# Side-chain substitutions in a minibinder against a CRM domain-containing protein

The target was a CRM domain-containing protein from the FCB group of bacteria, or possibly one domain of it: MPDRLTASQRAHLRSLAHDQDPLIHVGKEGLTEAVEQAIAEAFNTRELVTIRVLDNAPRDVRDLAEAVAGALDDVRVVETRGGTALLYRPHPDDPEITLPEAATN

The starting design was a minibinder of 94 residues: HFLSPEERAEKVKELVEKAIETEDASEVQEFMREQLKYKKTPQDAEQLVLEVLREVFSALEELKKEDPEKFEKILKLIKEAVYRALREWLEENQ

Predicted structure:
């Protein structure tokens, strides 16, 4: 399986999450261990998590989203838009979301 | 009643300190039940749970460094209490 999401895979994930409000807000303290653990906790009940990076955060949304993906196992950045980032982590044993395969899209 | 985010964080810190001292998270469960009363949708309820858990993780940072085994025990108790309250809420609001 490829390590990166294709454009069609990202479009699929974006469509699934388009009405999701941000579950976690990141502010002036930035990406703390508490924030990392809260994001990991959100992934216990879902494979798509939207976060909001507030204007007072010390890093921009893309840098922070990539830092989250680097800190947590098997988390990928689907997209960033304005101050929000959509993150994806397939459930390791029982994935709920079926991605289009790169060869078929 | 409603608490501001700052008031909630202070209350959560107090509840976590008590759970560390007593090894009992029943007051956390009761607090969660009270805070969940004002939520209307499962997403709003889950957002509150995640906000409280972030505050719990922050309150446990020192314990994690000082006594990792106790940290794991207390975190497990608190998470069980928080998710019990959420499960009860979901059953009542489904």

The site on the target combined a loop and strand, D21 to H25, with a helical face running from E33 to A42 and the nearby R46. Its nonpolar surface came from L23, I24, A34, V35, A38 and A42, and its charges from D21, E33, E41 and R46. The binder met it with its third and fourth helices.

All structures and binding outcomes described here were computed by a predictive model, not measured. Each trial altered the best design so far, called the incumbent, and was compared with it.

## 1. Position 58

Substituting S to A at position 58, in the binder's third helix, left predicted affinity about the same. Both side chains only grazed the target's A34, so the hydroxyl probably contributed little. The starting design remained the incumbent.

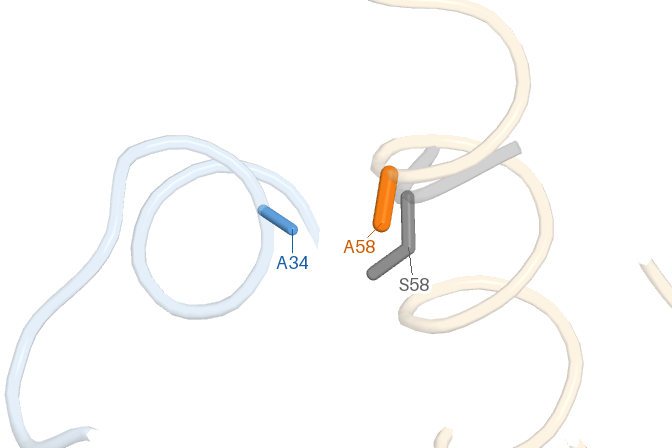
S to A at position 58 beside target A34, with the old side chain in gray, the new one in orange and target residues in blue. In every panel, a dashed line is a polar contact in that particular model; a bond that most other predictions lack is treated as absent in the text.

## 2. Position 46

With E to Q at position 46, in the third helix, the design scored far below the incumbent. The binder's E46 had formed a hydrogen bond to target T45 and a salt bridge with target R46, whereas the variant could not be placed reliably on the target. Q keeps the size of E and can still form hydrogen bonds, which points to the lost charge as the cause.

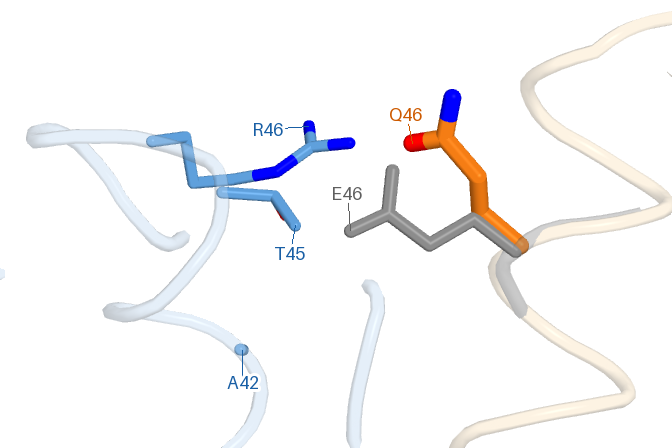
E to Q at position 46, overlaid on the earlier pose, with target A42, T45 and R46.

## 3. Positions 64 and 83

Combining K to L at position 64 with Y to K at position 83 sharply decreased predicted affinity. The binder's K64, in the third helix, had paired with target E33, while its Y83, in the fourth, lay against target E41 and hydrogen-bonded to it. No dependable complex emerged, and either substitution could have been responsible.

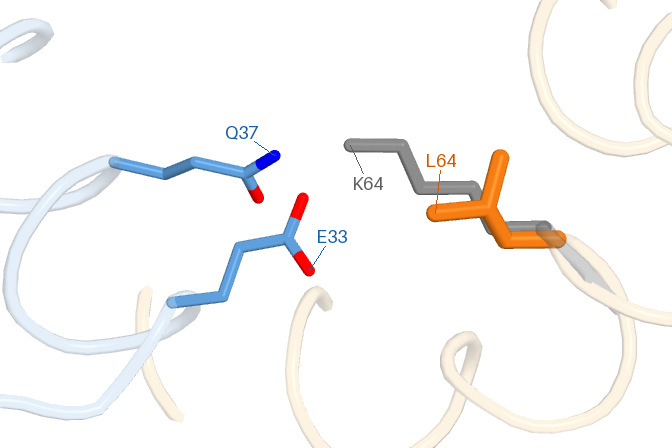
K to L at position 64, superimposed on the earlier pose, near target E33 and Q37.

## 4. Position 54

R to E at position 54, in the third helix, was predicted to be harmless but no advance, and was not retained. R had hydrogen-bonded to the backbone of target H25 and rested on A34 and V35. E lost that bond, kept the packing and added target A38. Tolerance of a charge reversal suggested that this position did not depend on a positive charge.

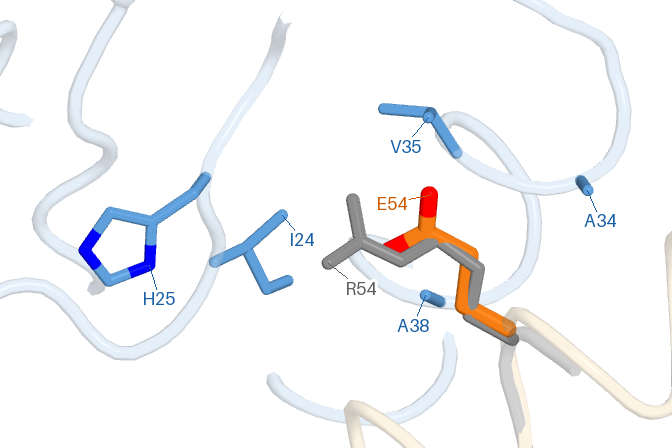
R to E at position 54 among target H25, A34, V35 and A38.

## 5. Positions 46 and 57

A variant carrying E to L at position 46 and F to I at position 57 was far inferior by the score, and its placement was uncertain. It lacked both the acid that paired with target R46 and the third-helix ring that covered target A34 and Q37. Given trial 2, losing the acid may have been enough, so the effect of I remained unknown.

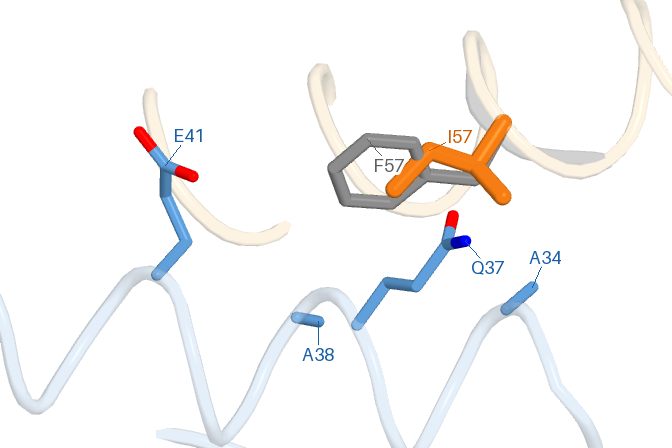
F to I at position 57, laid onto the earlier pose, with target A34, Q37, A38 and E41.

## 6. Position 50

L to W at position 50, in the third helix, was predicted to be very harmful. L had nestled against target L23, E41 and A42, and no convincing arrangement was found with W. The double ring was plausibly too bulky for that space.

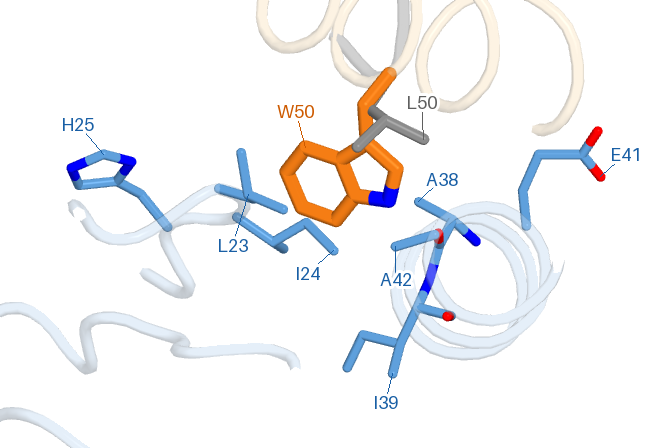
L to W at position 50, overlaid on the earlier pose, amid target L23, I24, A38, E41 and A42.

## 7. Position 64

After K to E at position 64, predicted affinity decreased steeply. The variant had no trustworthy binding geometry, but the chemistry suggested a reason: a salt bridge with target E33 had been exchanged for likely repulsion between acids.

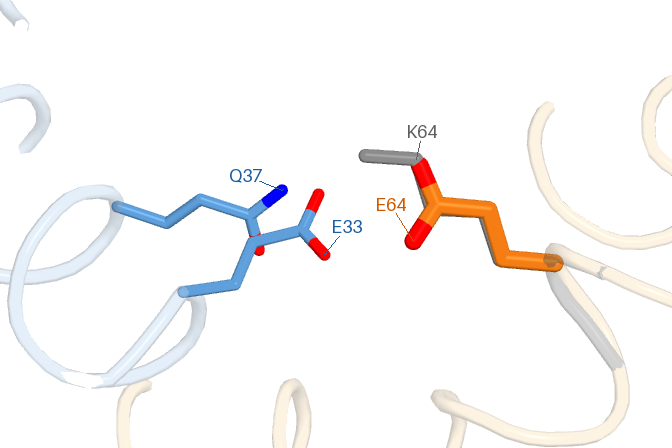
K to E at position 64, set on the earlier pose, beside target E33 and Q37.

## 8. Position 79

K to H at position 79, in the fourth helix, scored far below the incumbent. K had formed a salt bridge with target E41, and with H the mode of binding was unresolved. Being shorter and mostly uncharged at neutral pH, H was probably a poor partner for the carboxylate.

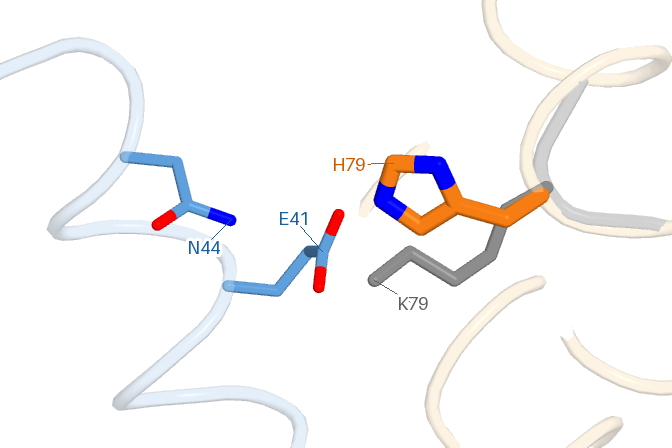
K to H at position 79, superimposed on the earlier pose, with target E41 and N44.

## 9. Positions 54 and 83

Pairing R to E at position 54 with Y to K at position 83 gave a much poorer predicted binder, with no reliable placement. Because the first substitution had been neutral alone, the second was the likely cause. K could in principle pair with target E41, yet it apparently did not replace the ring packing and hydrogen bond of Y.

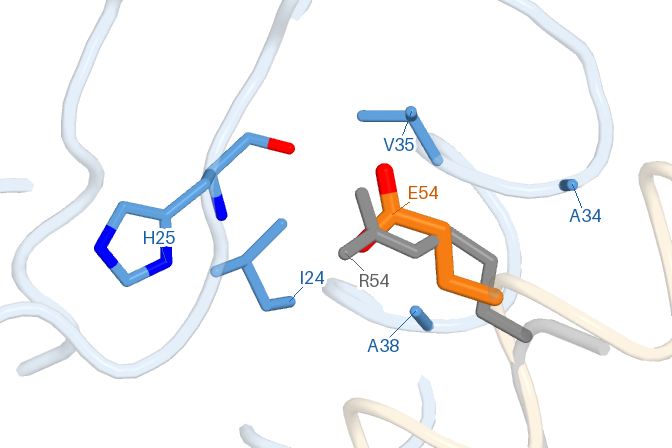
R to E at position 54, shown with target I24, H25, A34, V35 and A38.

## 10. Positions 57 and 83

Together, F to Y at position 57 and Y to F at position 83 were predicted to be strongly harmful. One added a hydroxyl to the ring lying on target A34 and Q37, and the other removed the hydroxyl that bonded to target E41. The complex was too uncertain to interpret and the effects could not be separated, but keeping both positions aromatic was not sufficient.

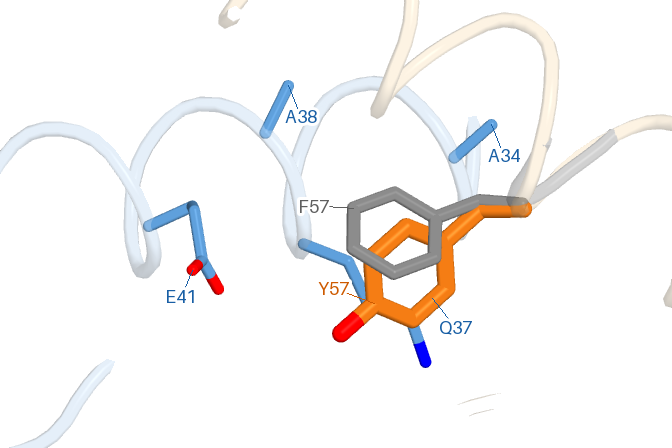
F to Y at position 57, overlaid on the earlier pose, against target A34, Q37, A38 and E41.

## 11. Position 57

F to K at position 57 greatly decreased predicted affinity and left the binder without a well-defined position. F had offered a broad nonpolar face to target A34 and Q37. A flexible, charged chain presumably covered that patch poorly and was costly to remove from water.

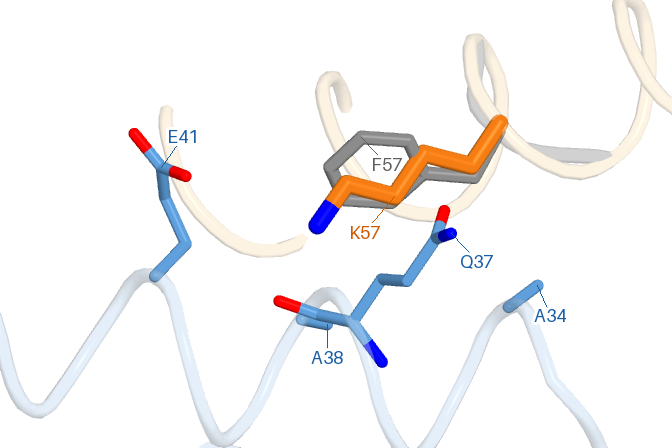
K in place of F at position 57, laid onto the earlier pose, with target A34, Q37, A38 and E41.

## 12. Position 54

With R to I at position 54, the design scored far above the incumbent and replaced it. The hydrogen bond to the backbone of target H25 disappeared, while packing on A34 and V35 extended to A38. E had reached the same residues without benefit, so the contacts alone did not explain the gain. The likely difference was that I met this nonpolar patch without bringing a charge into it.

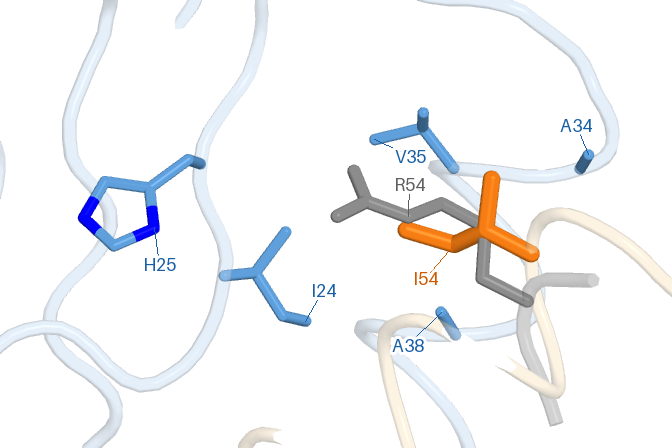
R to I at position 54 among target H25, A34, V35 and A38.

## 13. Position 46

E to K at position 46, made in the binder now carrying I54, was far inferior by the score. No credible complex was obtained. A positive side chain in place of the acid would be expected to repel target R46, its former salt-bridge partner.

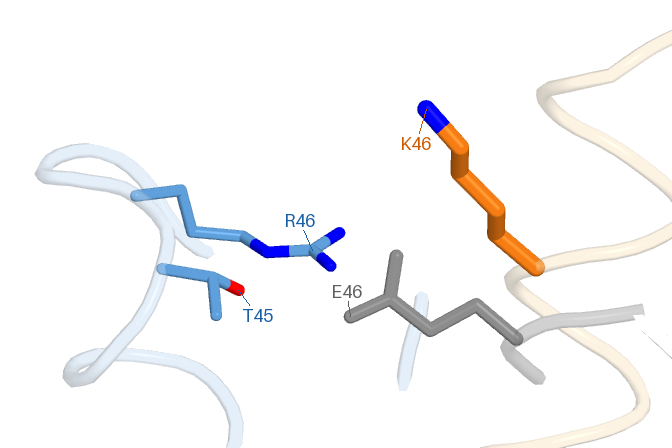
E to K at position 46 next to target T45 and R46.

## 14. Position 43

Q to V at position 43, in the third helix, increased predicted affinity and was carried forward. Q had leaned on target D21 and hydrogen-bonded to its backbone, whereas V only brushed D21 and L23. Elsewhere, the binder's E46 gained packing against target L23, and its Q47 formed a hydrogen bond to the backbone of target P22. The smaller residue may have let its neighbors settle closer to the loop.

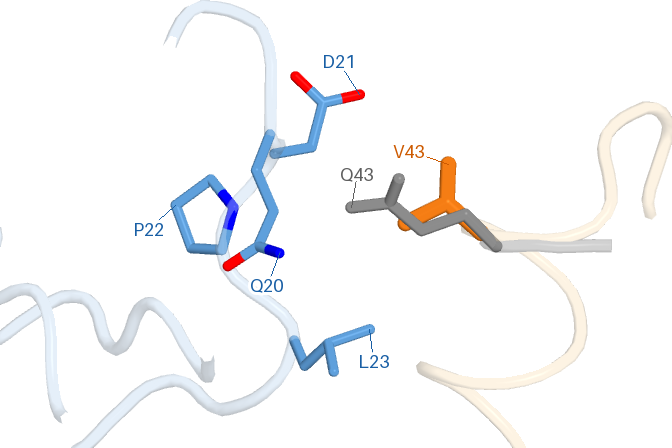
Q to V at position 43 alongside target Q20, D21, P22 and L23.

## 15. Position 50

L to F at position 50 produced a better predicted binder, which became the incumbent. In the preceding design, L had contacted target L23, I24 and A42, and F kept these while also reaching E41. The binder's V43 gained packing on target D21 and its Y83 on target E41, while its F57 traded target E41 for A38. A single ring seemed to fill a space that W had overfilled, although W had been tested in a different background.

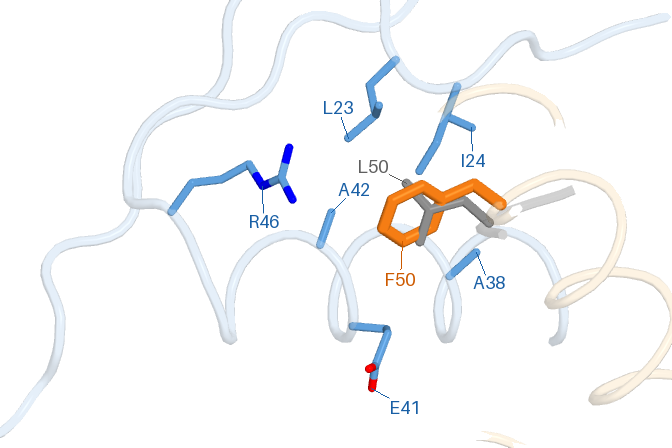
L to F at position 50 surrounded by target L23, I24, E41 and A42.

## 16. Positions 46 and 58

When E to R at position 46 accompanied S to V at position 58, predicted affinity decreased markedly and the docking became unreliable. The binder's E46 had rested on target L23 and paired with target R46, while its S58 had hardly met target A34. Charge reversal was the likelier cause in view of trial 13, though V was never tested alone.

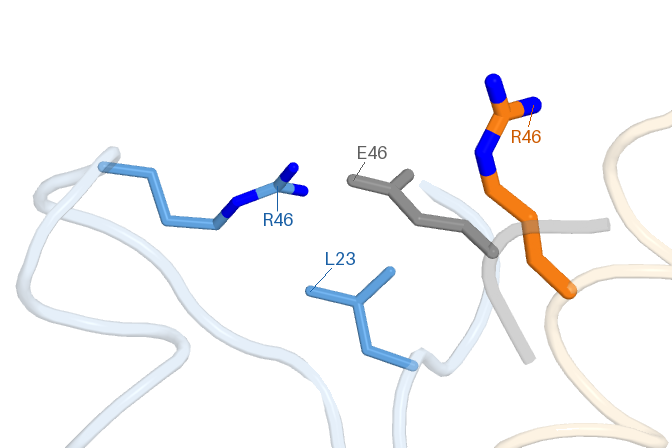
E to R at binder position 46 with the target's L23 and R46.

## 17. Position 79

K to H at position 79, repeated in the current incumbent, again scored far below its parent. This time the contacts could be read: H still lay against target E41, but a hydrogen bond replaced the salt bridge. Contact without a full positive charge appeared to be inadequate here.

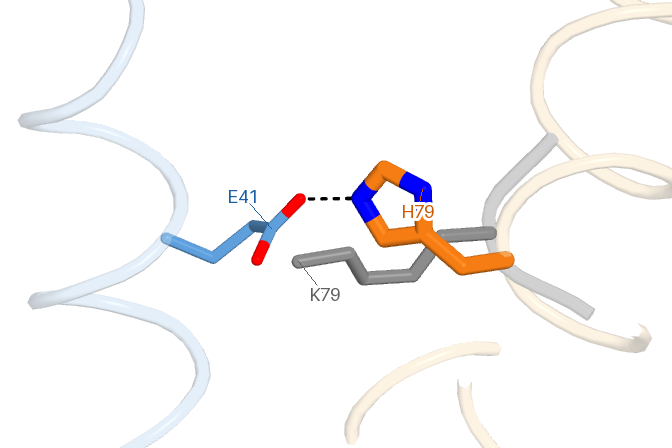
K to H at position 79 facing target E41.

## 18. Positions 46 and 83

E to P at position 46 with Y to E at position 83 was predicted to be severely harmful. P lost the salt bridge to target R46 and only skimmed L23, and it may also have distorted the helix. The new E83 of the binder held no stable contact where Y had engaged target E41, perhaps because the acids repelled. The share due to each was unknown.

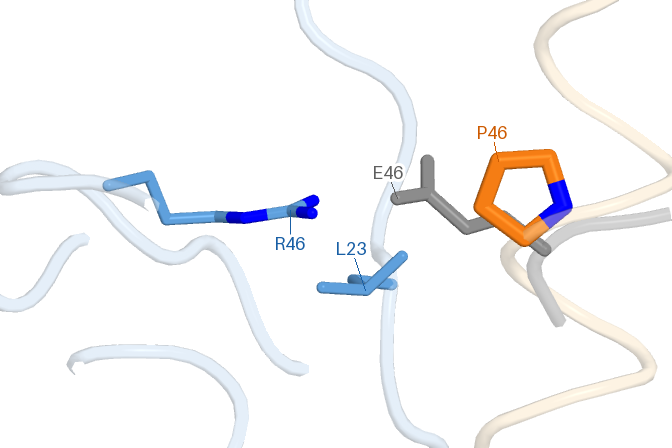
E to P at position 46 near target L23 and R46.

## 19. Positions 43 and 71

The variant with V to I at position 43 and F to T at position 71 was superior by the score, and both substitutions were kept. V had packed against target D21, and the longer I also reached L23. In the fourth helix, F had made only glancing contact with target Q37, and T made no persistent contact. The added packing was a plausible explanation, but neither substitution was isolated.

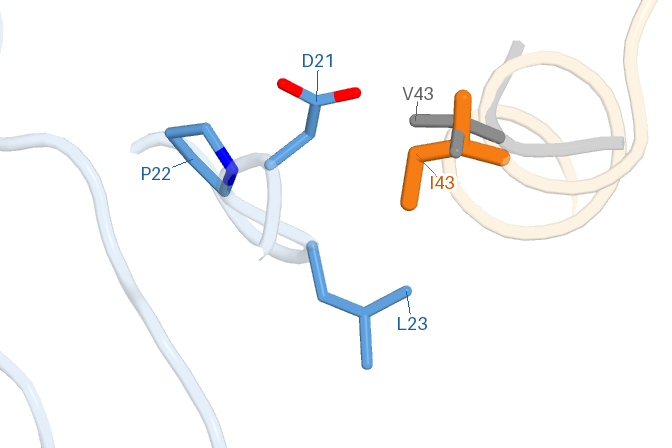
V to I at position 43 beside target D21, P22 and L23.

## The resulting design and the preferences of the site

The best design overall came from trial 19: HFLSPEERAEKVKELVEKAIETEDASEVQEFMREQLKYKKTPIDAEQLVFEVLIEVFSALEELKKEDPEKTEKILKLIKEAVYRALREWLEENQ

It differed from the start by I43, F50, I54 and T71, scored far above it, and had a confidently modelled interface.

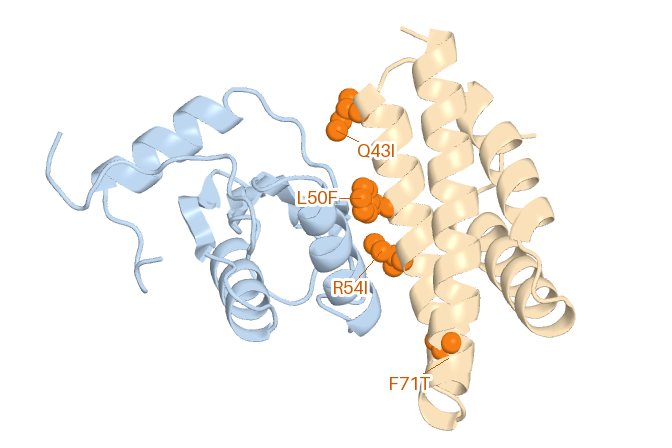
The whole final complex, with the target in pale blue, the binder in pale orange and side chains that differ from the start as orange spheres.

The predictions favored a nonpolar stripe along the binder's third helix. F suited position 50, against target L23, I24, E41 and A42. I suited position 54, over target V35 and A38, and F suited position 57, across target A34, Q37 and A38. Near the target's loop, they favored a branched nonpolar residue at position 43, with the binder's Q47 bonding to the backbone of target P22.

Around this stripe, the predictions favored complementary charges: E at position 46 for target R46, K at 64 for target E33, and K at 79 for target E41. Y at position 83 also appeared valuable against target E41, although it was only ever changed alongside another residue. The binder's E61 lay close to the like-charged target E33 and went untested.

The changes to avoid, by these predictions, were neutralizing or reversing the salt-bridge charges, placing a charged residue at position 54 or 57, and enlarging position 50 as far as W.